# Editing a minibinder against a chalcone isomerase domain protein

A tryptophan sits on a loop of our target, with phenylalanines close by and arginines farther along the site. The target is a chalcone isomerase domain-containing protein from Betaproteobacteria, and the binder is a helical miniprotein of 71 residues. Nothing here is measured: every structure and outcome is a computer prediction.

Target sequence: MRLTRVLIMTLVLSAFTQISLAKEPPHIKSMMGQVQLQGLGRLNFWGFHVYDANLYRGAAKDSQEFALELKYQRSFSGEAIASRTAEEMKNLGVADAQATSWGKELASILPNVEPGQTIAAVYIPKQGTSFFYEGKRISQIQGADFAKAFFGIWLDSKTSAPKLRAELLGQGCPPPLISGAC

Starting binder: SLMDELLQFIIQNEGKMNPKREKVVEKLIEKVREEIGDDEEELELLEGAQAVFKEKRAERRARRAAAQQQQ

Computed backbone of the complex, before any changes:
Amino acid sequence: MRLTRVLIMTLVLSAFTQISLAKEPPHIKSMMGQVQLQGLGRLNFWGFHVYDANLYRGAAKDSQEFALELKYQRSFSGEAIASRTAEEMKNLGVADAQATSWGKELASILPNVEPGQTIAAVYIPKQGTSFFYEGKRISQIQGADFAKAFFGIWLDSKTSAPKLRAELLGQGCPPPLISGAC
Amino acid sequence: SLMDELLQFIIQNEGKMNPKREKVVEKLIEKVREEIGDDEEELELLEGAQAVFKEKRAERRARRAAAQQQQ
């Protein structure tokens, strides 16, 4: 009876720990190597569950690499995603002409999404931001200024979604590229 | 689906809502309601969105009325 209880408890703990450890997307690991999940959150809008989001950081000390993966729960056109992105950039203080120009570039890149599908963006300094759809690379936009504006939508202290920002950051700070307090 | 069309329209136009766009939202809500029928989960979601829409519409109208009283 005592030996049987110990075996059952050990098996349950092993199963739970395995489930907790297997969460890193292959396309993000391919770009960044070893990564750490900093946090995960949910965007709700008017009661709709729009997407879940995960923030990954490069595991090396002082790594400046990071990635955001969105798993959509509703259908959106790529154009609608790009248009909203440009508006959020304007709300963070990006000049209207620049935000509009980046919105047009994103509209030419971003696919339509359906429930359960993912878009990921991976930032690597000096390479820029690589976009992935369903784990496959679809484009890259260069420049630290674009990356600051784009990832600022989620991570800037003035984000329109402060609850999501807090969930993504967890106990940590934003990447050095992004302005704002912990 | 028409629910996704409603959501997309609201997300795209939240910062630039006006009486014409409010009418588009109202018509979309009606069409969504007809499409979802007796689906309790979808009805709860639609009613929640309609409540937020009505609240924001009332806020816009109150700001307009207050601005007119200052003139």

The binder's first helix lies along the target's Phe45, Phe48 and Phe76, between Arg74 and Arg84, while its third helix meets the target's Trp46 and Phe48. Each variant is compared with the parent sequence, the best design so far.

## What do leucine 7 to isoleucine and lysine 56 to alanine do?

They are predicted to weaken binding greatly. In the first helix, Ile7 still touches the target's Phe48, Arg74 and Phe76, but in the third, Ala56 loses lysine's contact with the target's Trp46. The binder's Leu45 also leaves Phe48, so altered packing may contribute.

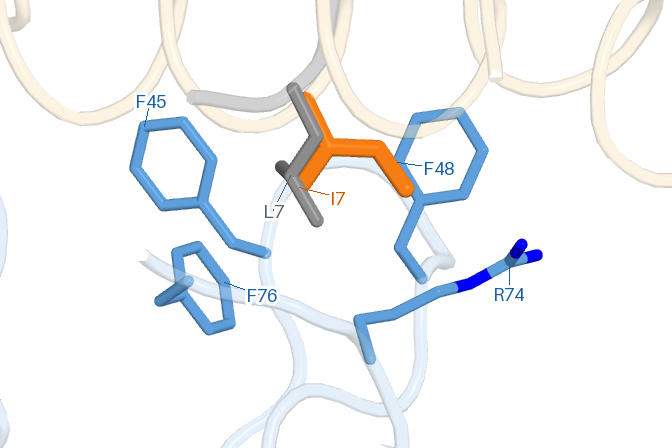
Leucine 7 to isoleucine by the target's Phe48, Arg74 and Phe76, with the old side chain gray, the new orange and the target blue. Dashes in these pictures mark polar contacts in a single prediction; some don't hold up in repeat predictions, and the text doesn't count them.

## How do methionine 3 to leucine and glutamate 42 to aspartate fare?

Predicted binding is much weaker. Leu3 keeps the first helix's contact with the target's Phe48, while the shorter Asp42, in the third helix, gives up a faint one with Arg74. The binder's Gln8 also slips off the target's Ser77 and Ala80, hinting at a shifted helix.

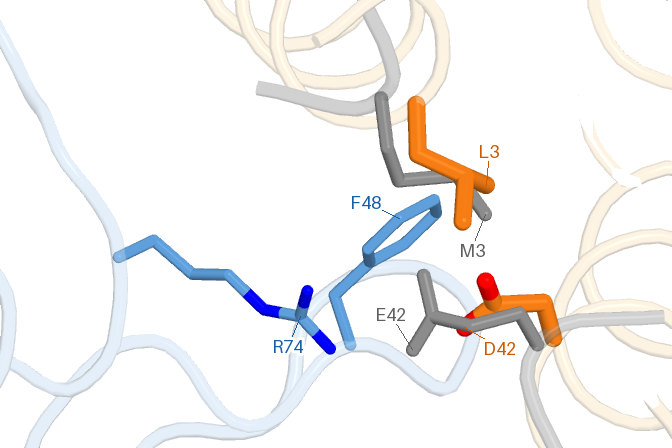
Methionine 3 to leucine and glutamate 42 to aspartate, with the target's Phe48 and Arg74.

## What about glutamine 8 to tryptophan and isoleucine 11 to glutamate?

This pair is predicted to weaken binding severely, and no reliable placement emerges. The parent's Ile11 rests against the target's Phe45, Phe76 and Arg84. A charge between those rings could be costly, as could extra bulk where Gln8 meets the target's Ser77 backbone.

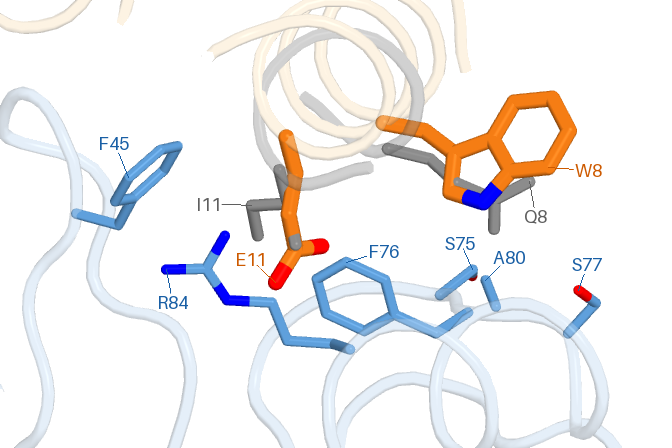
Glutamine 8 to tryptophan and isoleucine 11 to glutamate, near the target's Phe45, Phe76, Ser77 and Arg84.

## What follows from aspartate 4 to proline and leucine 7 to phenylalanine?

Binding is predicted to weaken. Phe7 additionally reaches the target's Val50, but Pro4 forfeits aspartate's salt bridge to Arg74 and hydrogen bond to Ser75. Proline lacks a backbone hydrogen-bond donor and may also disturb the helix.

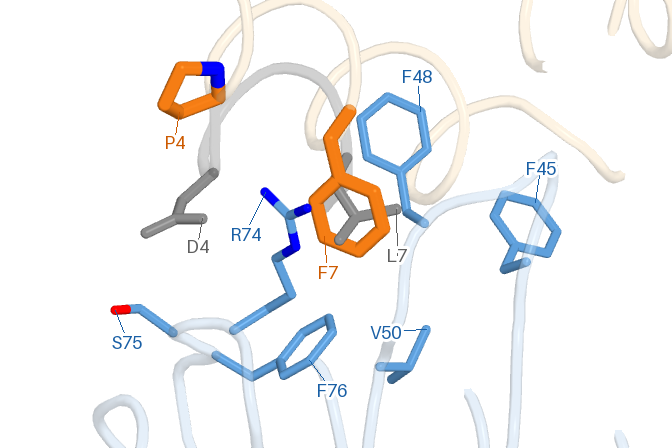
Aspartate 4 to proline and leucine 7 to phenylalanine, beside the target's Val50, Arg74 and Ser75.

## How do methionine 3 to glycine and leucine 7 to valine compare?

The model predicts far weaker binding and cannot place the variant confidently. Both original side chains cover the target's Phe48, so shrinking them plausibly removes hydrophobic packing. Both replacements are also poorer helix formers.

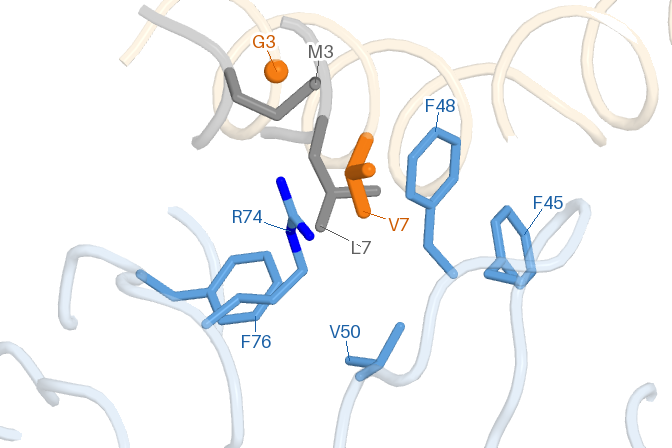
Methionine 3 to glycine and leucine 7 to valine, around the target's Phe48 and Phe76.

## What happens with aspartate 4 to isoleucine and glutamate 14 to aspartate?

A large weakening of binding is predicted, and the binder docks differently. The parent has salt bridges from Asp4 to the target's Arg74 and from Glu14, in a loop, to Arg84. Both vanish: Ile4 makes no lasting contact, and Asp14 only grazes the target's Phe48.

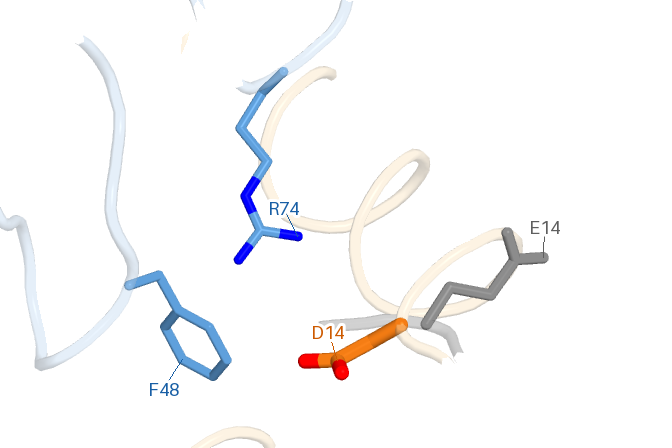
Glutamate 14 to aspartate, with the old binder laid onto the new pose, by the target's Phe48 and Arg74.

## And aspartate 4 to tryptophan with valine 52 to histidine?

Modelled binding drops sharply, with no trustworthy pose. Tryptophan cannot reproduce aspartate's charge pairing with the target's Arg74, and histidine is more polar than the third-helix valine lying against Trp46. Either could matter.

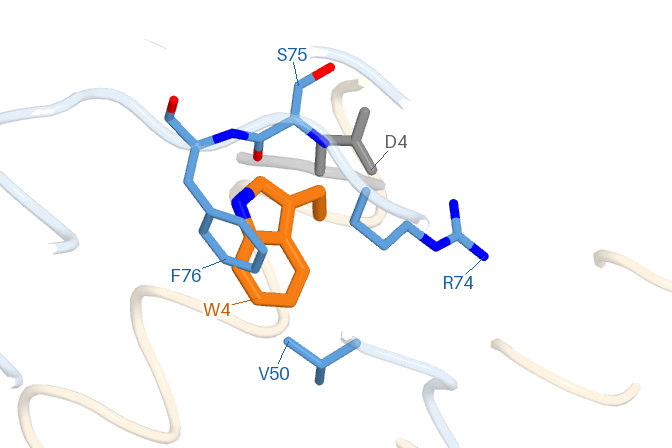
Aspartate 4 to tryptophan, laid onto the earlier design's pose, near the target's Arg74 and Ser75.

## What comes of alanine 49 to tyrosine and lysine 56 to valine?

These third-helix edits are predicted to weaken binding heavily, leaving the docking uncertain. Ala49 sits against the target's Phe48, where tyrosine may not fit, and valine lacks the reach of the lysine touching Trp46.

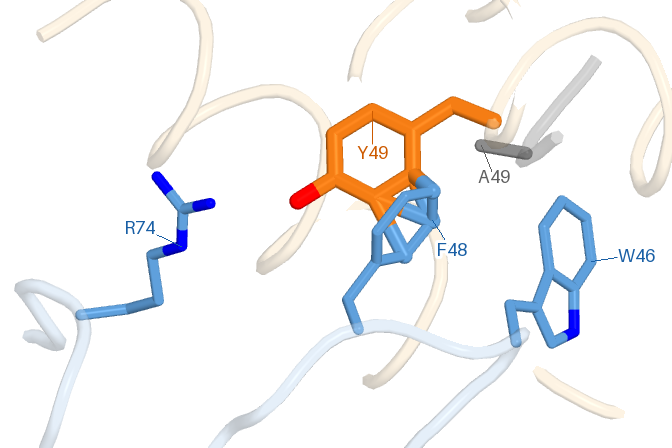
Alanine 49 to tyrosine, with the target's Trp46 and Phe48.

## How about aspartate 4 to asparagine and leucine 7 to methionine?

Expected binding is much weaker. Met7 keeps leucine's partners, but neutral Asn4 merely brushes the target's Arg74 and Ser75. The binder's Gln8 and Gln12 also leave the target's Ala80.

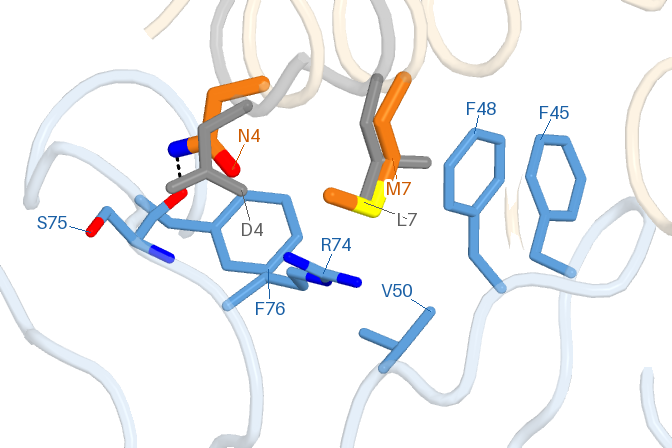
Aspartate 4 to asparagine and leucine 7 to methionine, by the target's Phe48, Arg74, Ser75 and Phe76.

## What if aspartate 4 to asparagine comes with isoleucine 10 to valine?

Predicted binding is essentially unchanged, and the parent sequence stays. Asn4 hydrogen-bonds to the target's Ser75 backbone, and Val10, in the first helix, still touches Phe45 and Trp46. The Arg74 salt bridge thus looks dispensable here, which casts suspicion on Met7 in the previous variant.

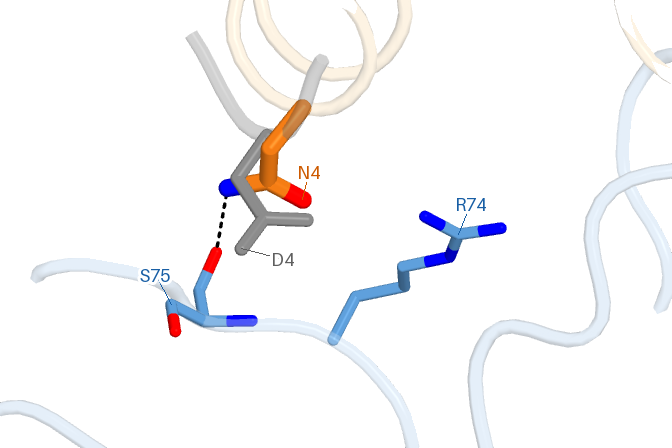
Aspartate 4 to asparagine, beside the target's Arg74 and Ser75.

## What do glutamine 8 to methionine and phenylalanine 53 to tryptophan change?

They are predicted to weaken binding. Met8 retains the target's Phe76 and Ala80 as neighbors, but its nonpolar side chain loses the hydrogen bond to Ser77. In the third helix, Trp53 meets the target's Trp46 as phenylalanine does.

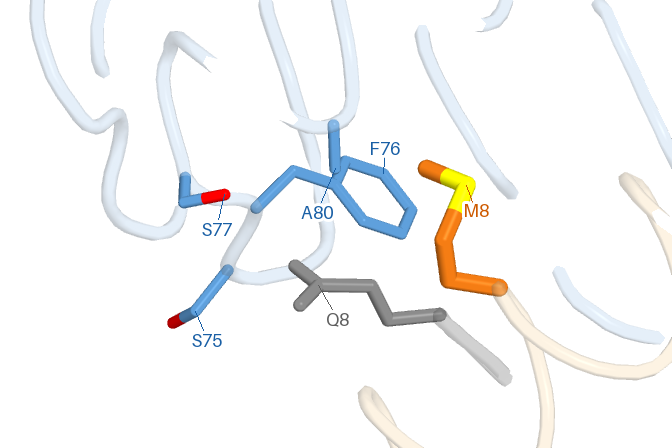
Glutamine 8 to methionine, with the target's Phe76, Ser77 and Ala80.

## Where do leucine 7 to methionine and isoleucine 11 to asparagine lead?

They lead to far weaker predicted binding and no dependable pose. Both original residues rest on the target's Phe76. Polar asparagine probably suits that surface poorly, though Met7 is also suspect.

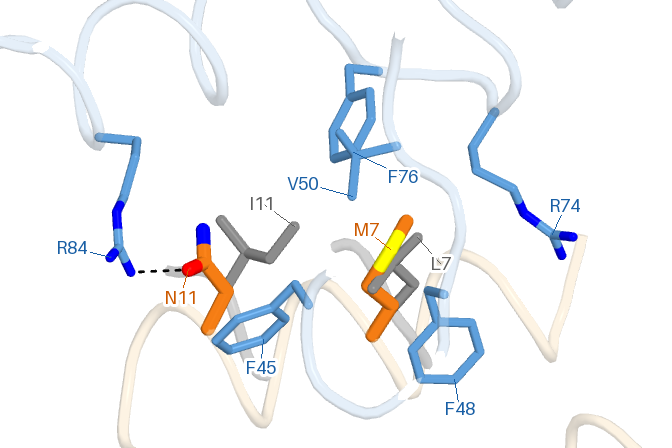
Leucine 7 to methionine and isoleucine 11 to asparagine, near the target's Phe45, Phe48 and Phe76.

## How do methionine 3 to phenylalanine and leucine 45 to glutamine perform?

Binding is predicted to weaken substantially. Phe3 stays on the target's Phe48, but the binder's Gln45, in the third helix, only skims the ring that leucine packs against. An amide is probably poor cover for it.

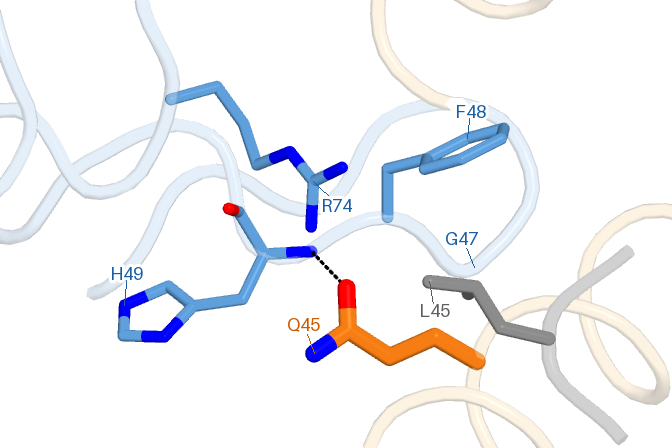
Leucine 45 to glutamine, by the target's Gly47, Phe48, His49 and Arg74.

## What about glutamine 8 to phenylalanine and glutamate 42 to tryptophan?

The prediction is a steep loss of binding. Phe8 keeps the target's Ala80 but loses Phe76 and the Ser77 hydrogen bond, while Trp42 finds no stable partner. Neither ring appears to add useful packing.

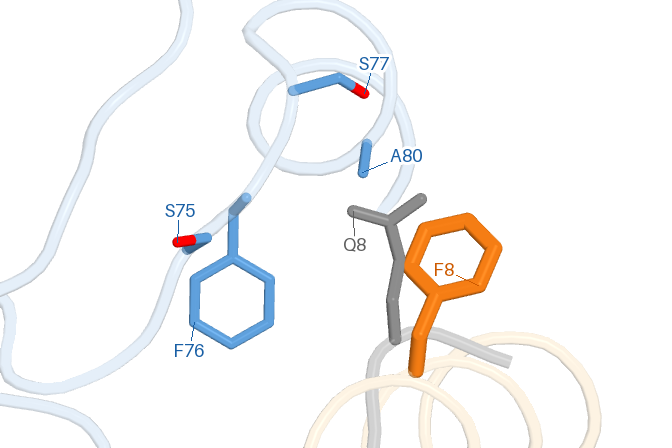
Glutamine 8 to phenylalanine, with the target's Phe76, Ser77 and Ala80.

## What do glutamine 8 to glutamate and arginine 21 to lysine do?

They are predicted to strengthen binding, and this variant becomes the parent sequence. Glu8 keeps the packing on the target's Phe76 and Ala80 and hydrogen-bonds to Ser77 itself, where glutamine bonds to its backbone. A carboxylate is a good acceptor, and position 21, in the second helix, makes no lasting target contact, so Glu8 is the likelier cause. The gain comes despite Glu14 losing its salt bridge to the target's Arg84.

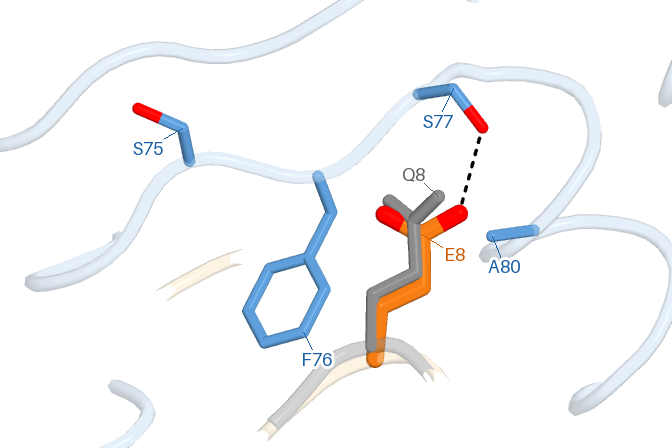
Glutamine 8 to glutamate, with the target's Phe76, Ser77 and Ala80.

## How do aspartate 4 to leucine and alanine 49 to phenylalanine fare?

Against the new parent, predicted binding falls steeply and the placement is unresolved. Leucine cannot make aspartate's polar bonds to the target's Arg74 and Ser75, and a ring at position 49 may crowd Phe48.

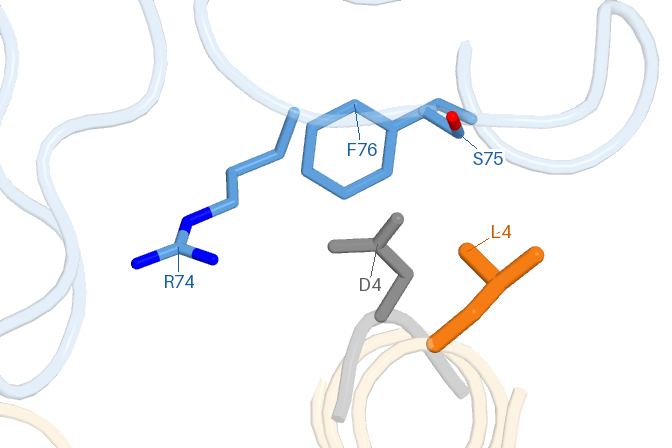
Aspartate 4 to leucine, near the target's Arg74, Ser75 and Phe76.

## What follows from isoleucine 10 to alanine and isoleucine 11 to tryptophan?

The pair is predicted to strengthen binding, and both edits join the parent sequence. Trp11 keeps isoleucine's contacts, including a backbone hydrogen bond to the target's Arg84, and also reaches Ile81. Ala10 still touches the target's Phe45 and Trp46.

The binder's Val25 now meets Trp46 as Lys56 leaves it, and Glu14 regains its salt bridge. Perhaps the indole fills the site better while alanine lets it settle, but neither edit is tested alone.

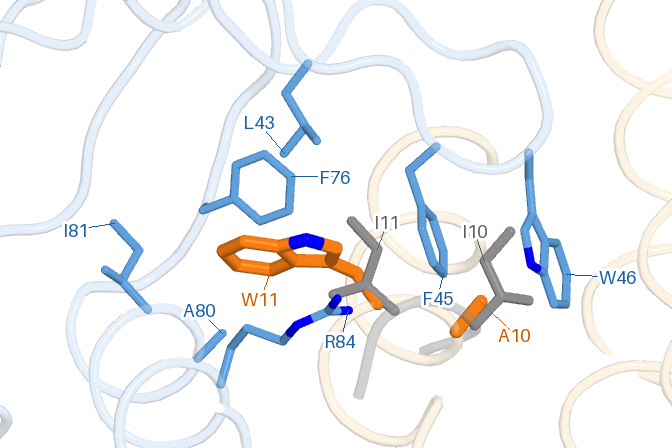
Isoleucine 10 to alanine and isoleucine 11 to tryptophan, among the target's Phe45, Trp46, Phe76, Ile81 and Arg84.

## What happens with glutamate 8 to glutamine and alanine 49 to methionine?

Binding is predicted to weaken greatly, so the parent sequence stands. Gln8 keeps the hydrogen bond to the target's Ser77 backbone but loses the other bond to that serine. Met49 touches the target's Trp46 and Phe48 as alanine does, yet the binder's Val25 leaves Trp46, possibly pushed away by the added bulk.

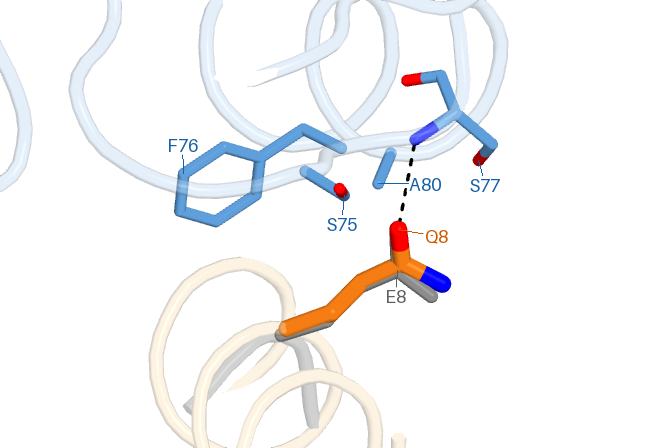
Glutamate 8 to glutamine, by the target's Phe76, Ser77 and Ala80.

## The resulting design

The best design carries glutamine 8 to glutamate, isoleucine 10 to alanine, isoleucine 11 to tryptophan and arginine 21 to lysine. Its interface is modelled with confidence, and it is predicted to bind more strongly than the starting binder.

Final binder: SLMDELLEFAWQNEGKMNPKKEKVVEKLIEKVREEIGDDEEELELLEGAQAVFKEKRAERRARRAAAQQQQ

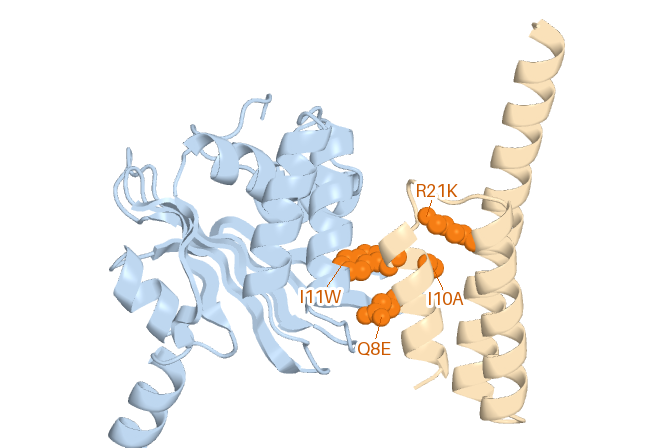
The final complex, with the target pale blue, the binder pale orange and side chains that differ from the start as orange spheres.

## What this target wants from a binder

Because the edits come in pairs, lessons about single positions are inferences. The predictions favor hydrophobic cover for the target's aromatic rings. On the binder's first helix, that means Met3 and Leu7 against Phe48, and a large nonpolar residue at 11, preferably tryptophan beside Ala10, against Phe45, Phe76 and Ile81. The binder's Leu45, Ala49, Val52 and Phe53 cover the target's Phe48 and Trp46 from the third helix.

Around this core, they favor glutamate at binder position 8 for the target's Ser77, and aspartate or possibly asparagine at 4, near Arg74 and Ser75. Glu14 can pair with the target's Arg84, though that bridge seems optional.

They disfavor replacing the binder's Leu7, placing polar side chains at 11, 45 or 52, using hydrophobic ones at 4 or 8, and adding bulk at 49.